# Redesigning a minibinder for a putative NAD(P)H nitroreductase

The target is a putative NAD(P)H nitroreductase from Caenispirillum.

Target sequence: MSSDNGLIDIILSRSSVAPRRLGPPGPSAAQIDTLIACALTAPDHGAIRPWRFLRVPAEHRDTLAEAFVAAKLEVEPEASEVAIERARKKAHKEPETIVVIFRPQPDHPVVPVQEQAMSVGAACENILLAAEAMGFGGMLLSGAEVTTQALRRTFHLEDGEELVGFIGIGTIVNPPGPKDRPAVADHLADWVP

Starting binder sequence: EKTLEEKLSDVIEKYDLDVIPFEDMDDDSKKEAKEELEEILEEIKEEGLEEELKNDLKIVRNL

A model of the two together, with the target as the first chain:
Amino acid sequence: MSSDNGLIDIILSRSSVAPRRLGPPGPSAAQIDTLIACALTAPDHGAIRPWRFLRVPAEHRDTLAEAFVAAKLEVEPEASEVAIERARKKAHKEPETIVVIFRPQPDHPVVPVQEQAMSVGAACENILLAAEAMGFGGMLLSGAEVTTQALRRTFHLEDGEELVGFIGIGTIVNPPGPKDRPAVADHLADWVP
Amino acid sequence: EKTLEEKLSDVIEKYDLDVIPFEDMDDDSKKEAKEELEEILEEIKEEGLEEELKNDLKIVRNL
């Protein structure tokens, strides 16, 4: 595949690639630095920088697995051993995981929290586009566990911080099928006063 | 050998159905997941296991 894809081509062709379709290698440390550098260019009114990112080192994935189990039991205290083991396995599906944390300033005199959250969304999309441009697949993932106290403790969330979710990134080993995209005409119209 | 719970859980795991992606699953994968679930869900209903497995059934309900 040529590396000379235009930016528009990358944007138009990008789709999320689920963890089951990802395998080693993940992006290198230098590539992760680049992915984060791309995130940091997102529009950010007030230079608030309402984000922080954590990479999950491979040596800590067993600890992450037990954190996912604790989060599952918080959401579903009666979870069966089958469901618990499924939660444990999540920590090992993709080769690289970036934890996405929203750090709002709710009392900012000019920039409302909604706009700050939009900046985090833009930062995440920049990571996904850059990963695509590097030849990786990626997906932004959430779930009921992101609001648990178990994961707040695990990722050392400070008061006011919110766990957005995770970006799983890796080599595509089983590419997804094509997606139908919505029609431009359904989402764009001339303003009529 | 596998229970209906384990069969259901295998499909949930195979298709990552217990995470909330910021982007929908592609149509081919949706079709495959629905096909793999069809007999399992029917057997769960026939054996009266809907309340016992309600949390995992919620995961696949809107697929």
């Amino acid at each position: 595949m040529s590396s000379d894809n235009g930016l528009i081509d990358i944007i138009l062709s990008r789709s999320s690639v689920a963890p089951r379709r990802l395998g080693p290698p993940g992006p290198s440390a230098a590539q992760i630095d680049t992915l984060i550098a791309c995130a940091l260019t997102a529009p950010d009114h007030g230079a608030i920088r309402p984000w922080r990112f954590l990479r999950v080192p491979a040596e800590h994935r067993d600890t992450l697995a037990e954190a996912f189990v604790a989060a599952k039991l918080e959401v579903e205290p009666e979870a069966s051993e089958v469901a618990i083991e499924r939660a444990r396995k999540k920590a090992h599906k993709e080769p690289e995981t970036i934890v996405v944390i929203f750090r709002p300033q709710p009392d900012h005199p000019v920039v409302p929290v909604q706009e700050q959250a939009m900046s985090v969304g833009a930062a995440c999309e920049n990571i996904l586009l850059a990963a695509e441009a590097m030849g990786f697949g990626g997906m932004l993932l959430s779930g009921a566990e992101v609001t648990t106290q178990a994961l707040r403790r695990t990722f050392h969330l400070e008061d006011g911080e919110e766990l957005v979710g995770f970006i799983g990134i890796g080599t595509i080993v089983n590419p997804p099928g094509p997606k139908d995209r919505p029609a431009v005409a359904d989402h764009l119209a001339d303003w009529v006063p | 050998e596998k229970t209906l719970e384990e069969k259901l859980s295998d499909v949930i795991e195979k298709y990552d159905l217990d995470v909330i992606p910021f982007e929908d699953m592609d149509d081919d994968s949706k079709k495959e997941a629905k096909e793999e679930l069809e007999e399992i869900l029917e057997e769960i209903k026939e054996e009266g296991l809907e309340e016992e497995l309600k949390n995992d059934l919620k995961i696949v309900r809107n697929l």

All structures and binding changes described here are computational predictions, and none has been checked by measurement.

## Trial 1: D to N at position 56

Replacing D with N at position 56, in the binder's third helix, is expected to hurt. D56 forms a salt bridge with the target's R86 but lies near its negatively charged E76. Neutral N56 escapes that repulsion and keeps only a hydrogen bond to R86, suggesting that the charge pairing is worth more than the repulsion costs.

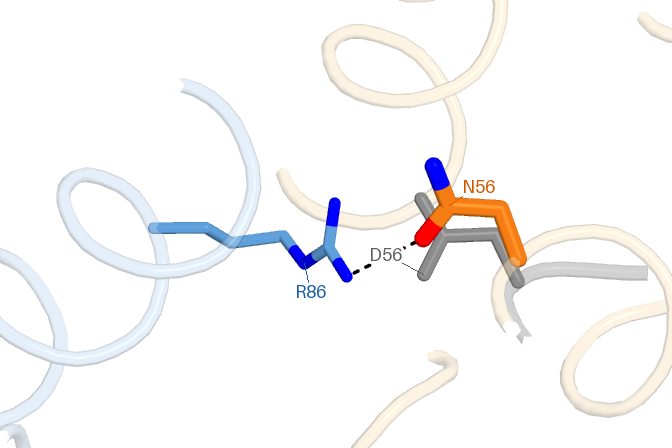
D to N at position 56 beside the target's R86, with the old side chain gray, the new one orange and target residues blue. Each close-up shows one of several predicted models, with close polar atoms joined by dashes; the description keeps to bonds found in a majority of the models.

## Trial 2: E to Y at position 23

The loop replacement E to Y at position 23 is predicted to be neutral. E23 forms salt bridges with the target's R14, K179 and R181, whereas Y23 hydrogen-bonds to the target's R20 and rests against M139. Nearby backbone hydrogen bonds also disappear. The new contacts may offset these losses, but with no clear gain, E23 stays.

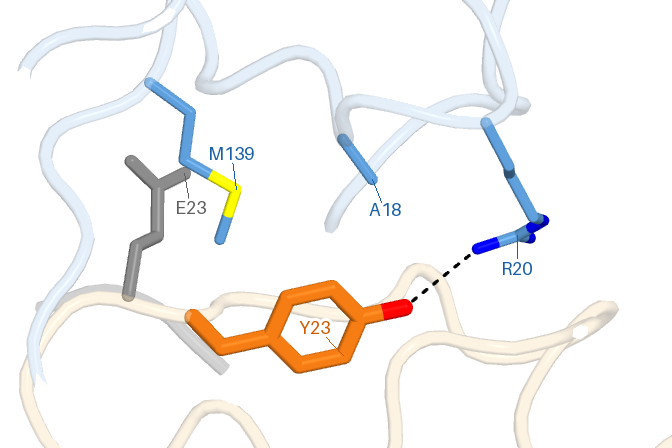
E to Y at position 23, with the old binder overlaid on the new pose, near the target's A18, R20 and M139.

## Trial 3: S to K at position 29

With S to K at position 29, in the second helix, computed binding goes down. S29 hydrogen-bonds to the target's R20 and R21. K29 gives up those bonds and puts a positive charge near R21, which probably repels it.

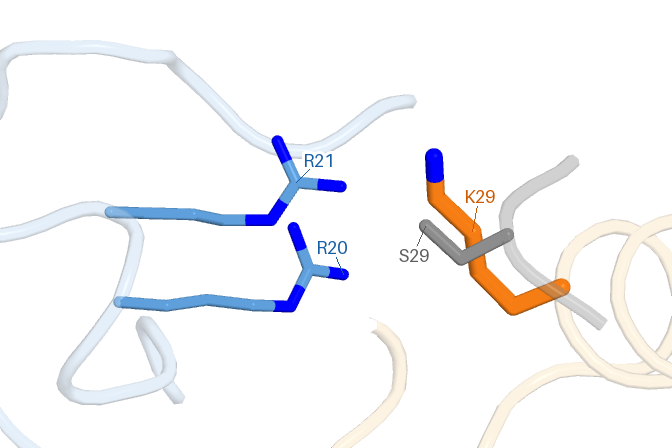
S to K at position 29, with the target's R20 and R21.

## Trial 4: S to D at position 29

With S to D at position 29, computed binding goes up. The serine's hydrogen bonds give way to salt bridges with the target's R20 and R21, and a short, negative side chain appears to suit this arginine pair. Neighboring contacts shift too: the binder's D16 loses its salt bridge to R20, and its E13 switches from the target's K89 to K93. This becomes the best design so far.

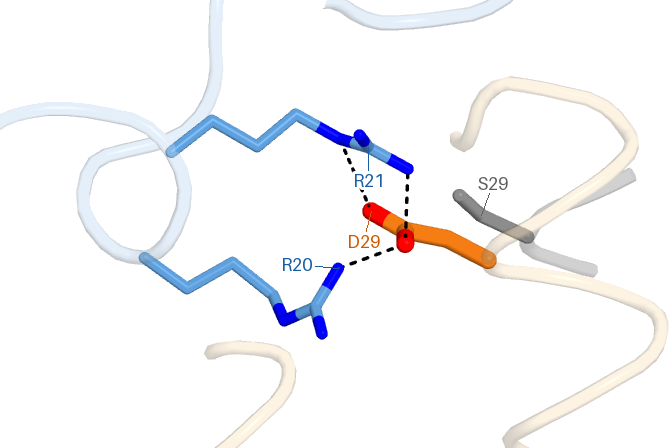
S to D at position 29, with the target's R20 and R21.

## Trial 5: D to E at position 56

Changing D to E at position 56 leaves the modelled interaction about as strong as in the best design so far. Both acids pair with the target's R86 and sit near its E76. Together with trial 1, this suggests that charge matters more than length here. D56 is retained.

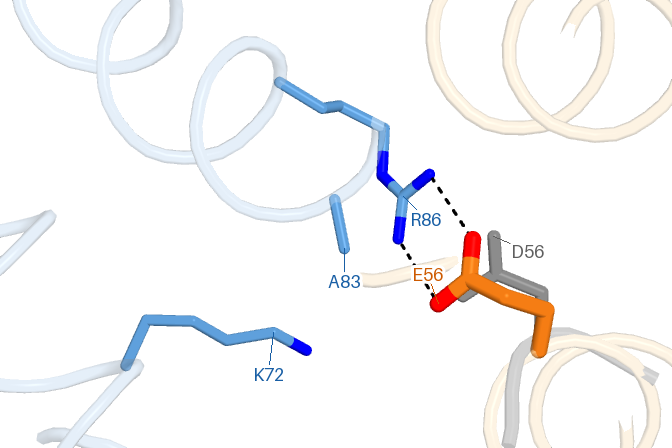
D to E at position 56, with the target's K72, A83 and R86.

## Trial 6: D to E at position 16

The modelled interaction gets weaker with D to E at position 16, in the loop after the first helix. Both residues lie against the target's P19, but E16 trades a salt bridge with K93 for a hydrogen bond to the backbone of the target's R20. The binder's E13 also lets go of K93. The longer side chain may be poorly placed to engage this lysine.

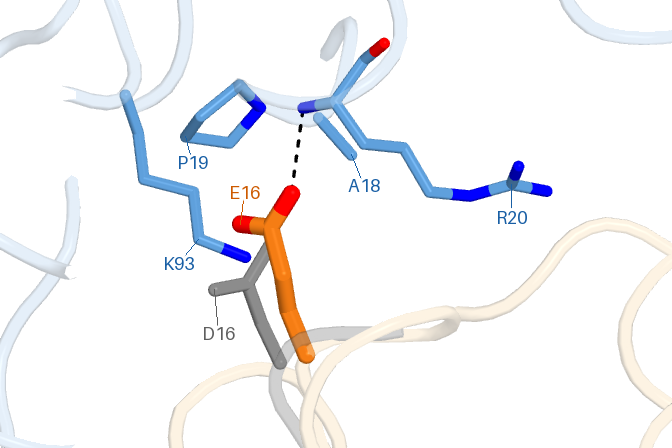
D to E at position 16, with the target's A18, P19, R20 and K93.

## Trial 7: D to Y at position 18

D to Y at position 18, in the same loop, is predicted to be strongly deleterious. D18 forms a salt bridge with the target's K90, while Y18 only leans against K90 and R86. Although the binder's I20 gains contacts, a bulky neutral ring seems a poor substitute for an acid in this positive patch.

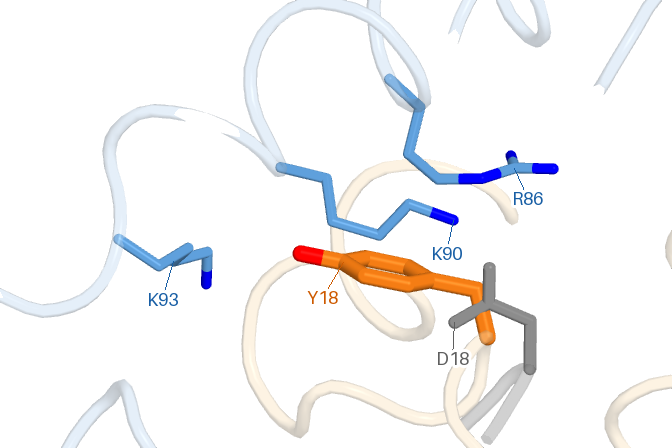
D to Y at position 18, with the target's R86, K90 and K93.

## Trial 8: I to F at position 12

The variant with I to F at position 12, in the first helix, is inferior by the score. Either side chain sits against the target's R86, so that contact alone does not explain the result. The larger ring may disturb its neighbors, since the binder's D18 moves its salt bridge from K90 to R86.

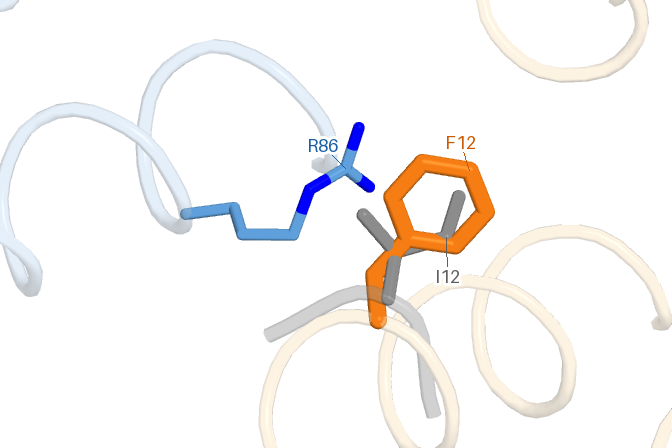
I to F at position 12, with the target's R86.

## Trial 9: N to Y at position 55

In the third helix, N to Y at position 55 is expected to hurt. N55 both touches the target's E76 and hydrogen-bonds to it. Y55 keeps the contact but loses the bond, probably because its hydroxyl sits much farther from the backbone than the asparagine's amide does.

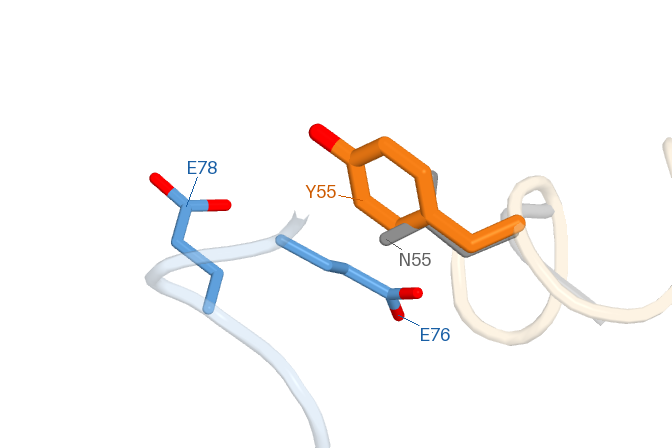
N to Y at position 55, with the target's E76 and E78.

## Trial 10: E to D at position 13, D to S at position 16, V to Q at position 19

Together, E to D at position 13, D to S at position 16 and V to Q at position 19 are predicted to be beneficial. At the end of the first helix, D13 preserves the glutamate's contacts with the target's R86 and K93. In the loop, S16 hydrogen-bonds to K93, replacing the aspartate's salt bridge and its contact with the target's P19. Q19 touches the target's S142, as the valine does, and also reaches K90.

The extra reach may help, as may less crowding of negative charge, but no replacement can be credited alone. All three join D29 in the best design so far.

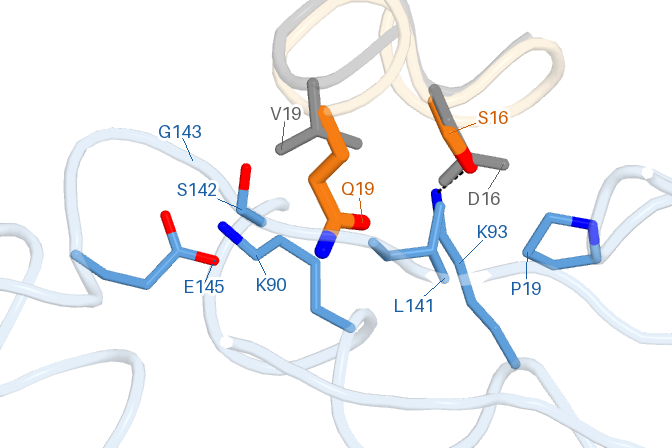
V to Q at position 19 and D to S at position 16, with the target's P19, K90, K93, L141, S142, G143 and E145.

## Trial 11: Y to F at position 15

Computed binding hardly moves with Y to F at position 15, in the first helix. Both rings lie against the target's R20, so the hydroxyl appears dispensable. Y15 stays.

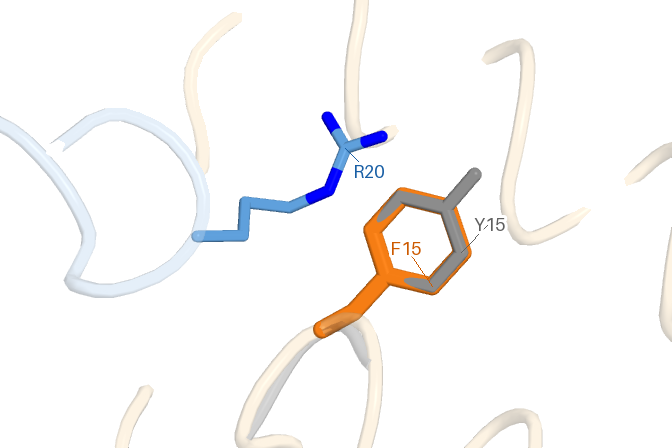
Y to F at position 15, with the target's R20.

## Trial 12: E to R at position 5, S to N at position 9, Q to D at position 19

Combining E to R at position 5, S to N at position 9 and Q to D at position 19 makes the modelled interaction weaker. In the first helix, R5 loses the glutamate's hydrogen bond to the target's S80, while N9 keeps the serine's bond to R86 and adds contact with V82. D19 gains a salt bridge with K90 but loses contact with S142 and approaches the target's negative E145. The lost contacts or that repulsion could be responsible, and this trial cannot separate them.

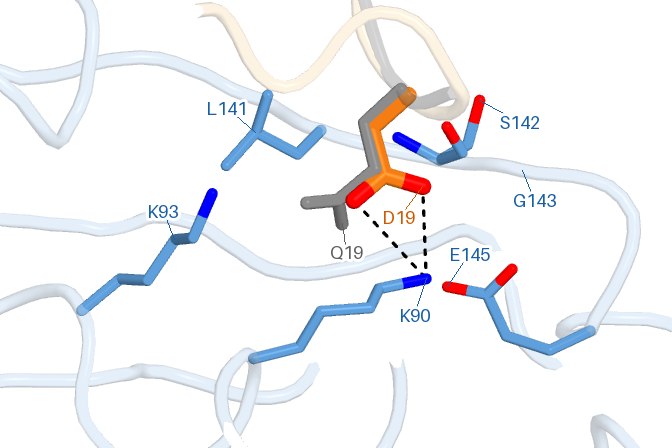
Q to D at position 19, with the target's K90, K93, L141, S142, G143 and E145.

## Trial 13: K to P at position 14, S to T at position 16, I to Y at position 20

The design with K to P at position 14, S to T at position 16 and I to Y at position 20 is far inferior by the score. Beforehand, K14 sits near the target's R20, S16 bonds to K93, and I20 nestles against M139 and L141. The variant cannot be placed reliably on the target, so its contacts are unknown. Proline might distort the first helix, or tyrosine crowd the hydrophobic patch, but both are conjectures.

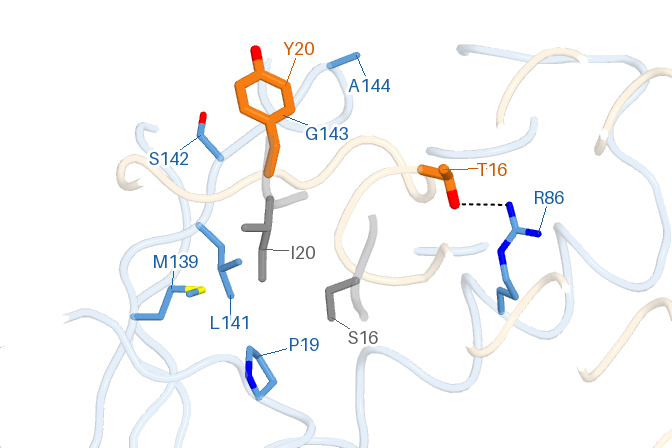
I to Y at position 20 and S to T at position 16, with the target's P19, R86, M139, L141, S142, G143 and A144.

## Trial 14: D to E at position 29

Computed binding goes down sharply with D to E at position 29. E29 keeps the salt bridges to the target's R20 and R21, so charge cannot explain the drop. It also presses against R20, and the binder's Q19 loses contact with K90 and S142. The extra methylene may shift the binder enough to loosen that loop.

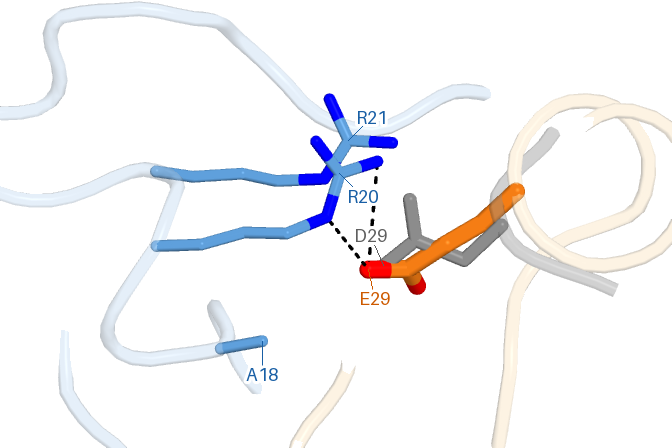
D to E at position 29, with the target's A18, R20 and R21.

## Trial 15: K to L at position 14, D to N at position 24, D to S at position 29

Making K to L at position 14, D to N at position 24 and D to S at position 29 is predicted to be deleterious. L14 removes a positive charge near the target's R20 and rests against it. In the loop, D24 only grazes the target's K179, whereas N24 bonds to it through its own backbone. S29 returns to hydrogen bonds with R20 and R21. Given trial 4, losing those salt bridges is a plausible cause, though the other replacements may contribute.

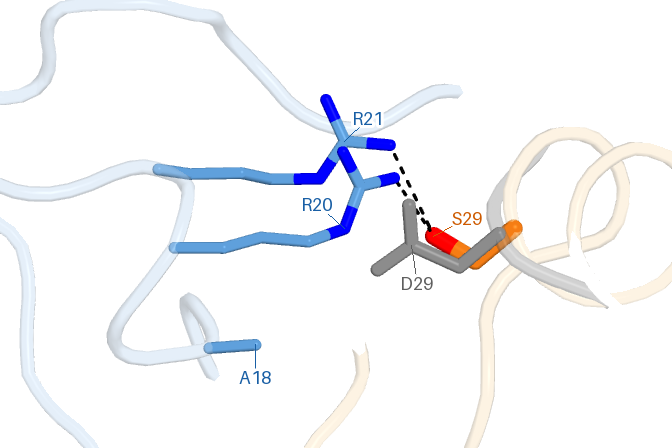
D to S at position 29, with the target's A18, R20 and R21.

## The final design

The best design overall comes from trial 10. It carries E to D at position 13, D to S at position 16, V to Q at position 19 and S to D at position 29. Its predicted binding is far stronger than the starting design's, and its interface is modelled with confidence.

Final sequence: EKTLEEKLSDVIDKYSLDQIPFEDMDDDDKKEAKEELEEILEEIKEEGLEEELKNDLKIVRNL

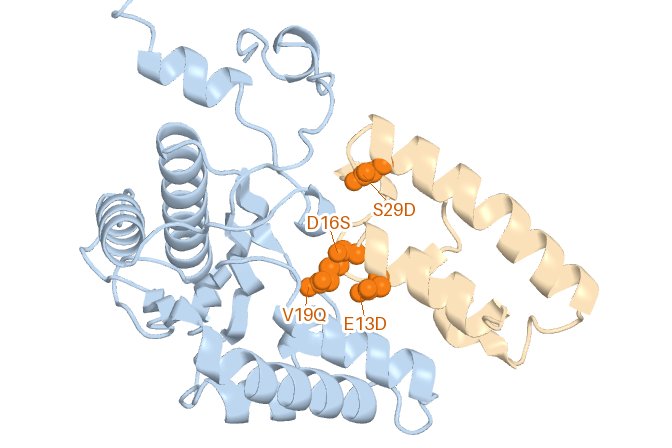
The final complex, with the target pale blue, the binder pale orange and side chains that differ from the start as orange spheres.

## What this target wants from a binder

The predictions favor well-placed acids against a largely positive surface. Binder position 29 prefers aspartate, facing the target's R20 and R21. Position 18 favors aspartate against K90, and position 56 accepts either acid against R86.

Around these salt bridges, the models favor isoleucine at 12 against the target's R86, an aromatic ring at 15 against its R20, and asparagine at 55 bonding to its E76. The binder's D13, S16 and Q19 are supported as a group, engaging K93, K90 and S142. Its I20 covers the target's M139 and L141, though it is never varied alone.

The predictions argue against lysine at 29, losing the charge at 56, and aromatic rings at 12, 18 or 55. They also disfavor lengthening aspartate to glutamate at 16 or 29, where a matching charge is not enough and side-chain reach appears to matter too.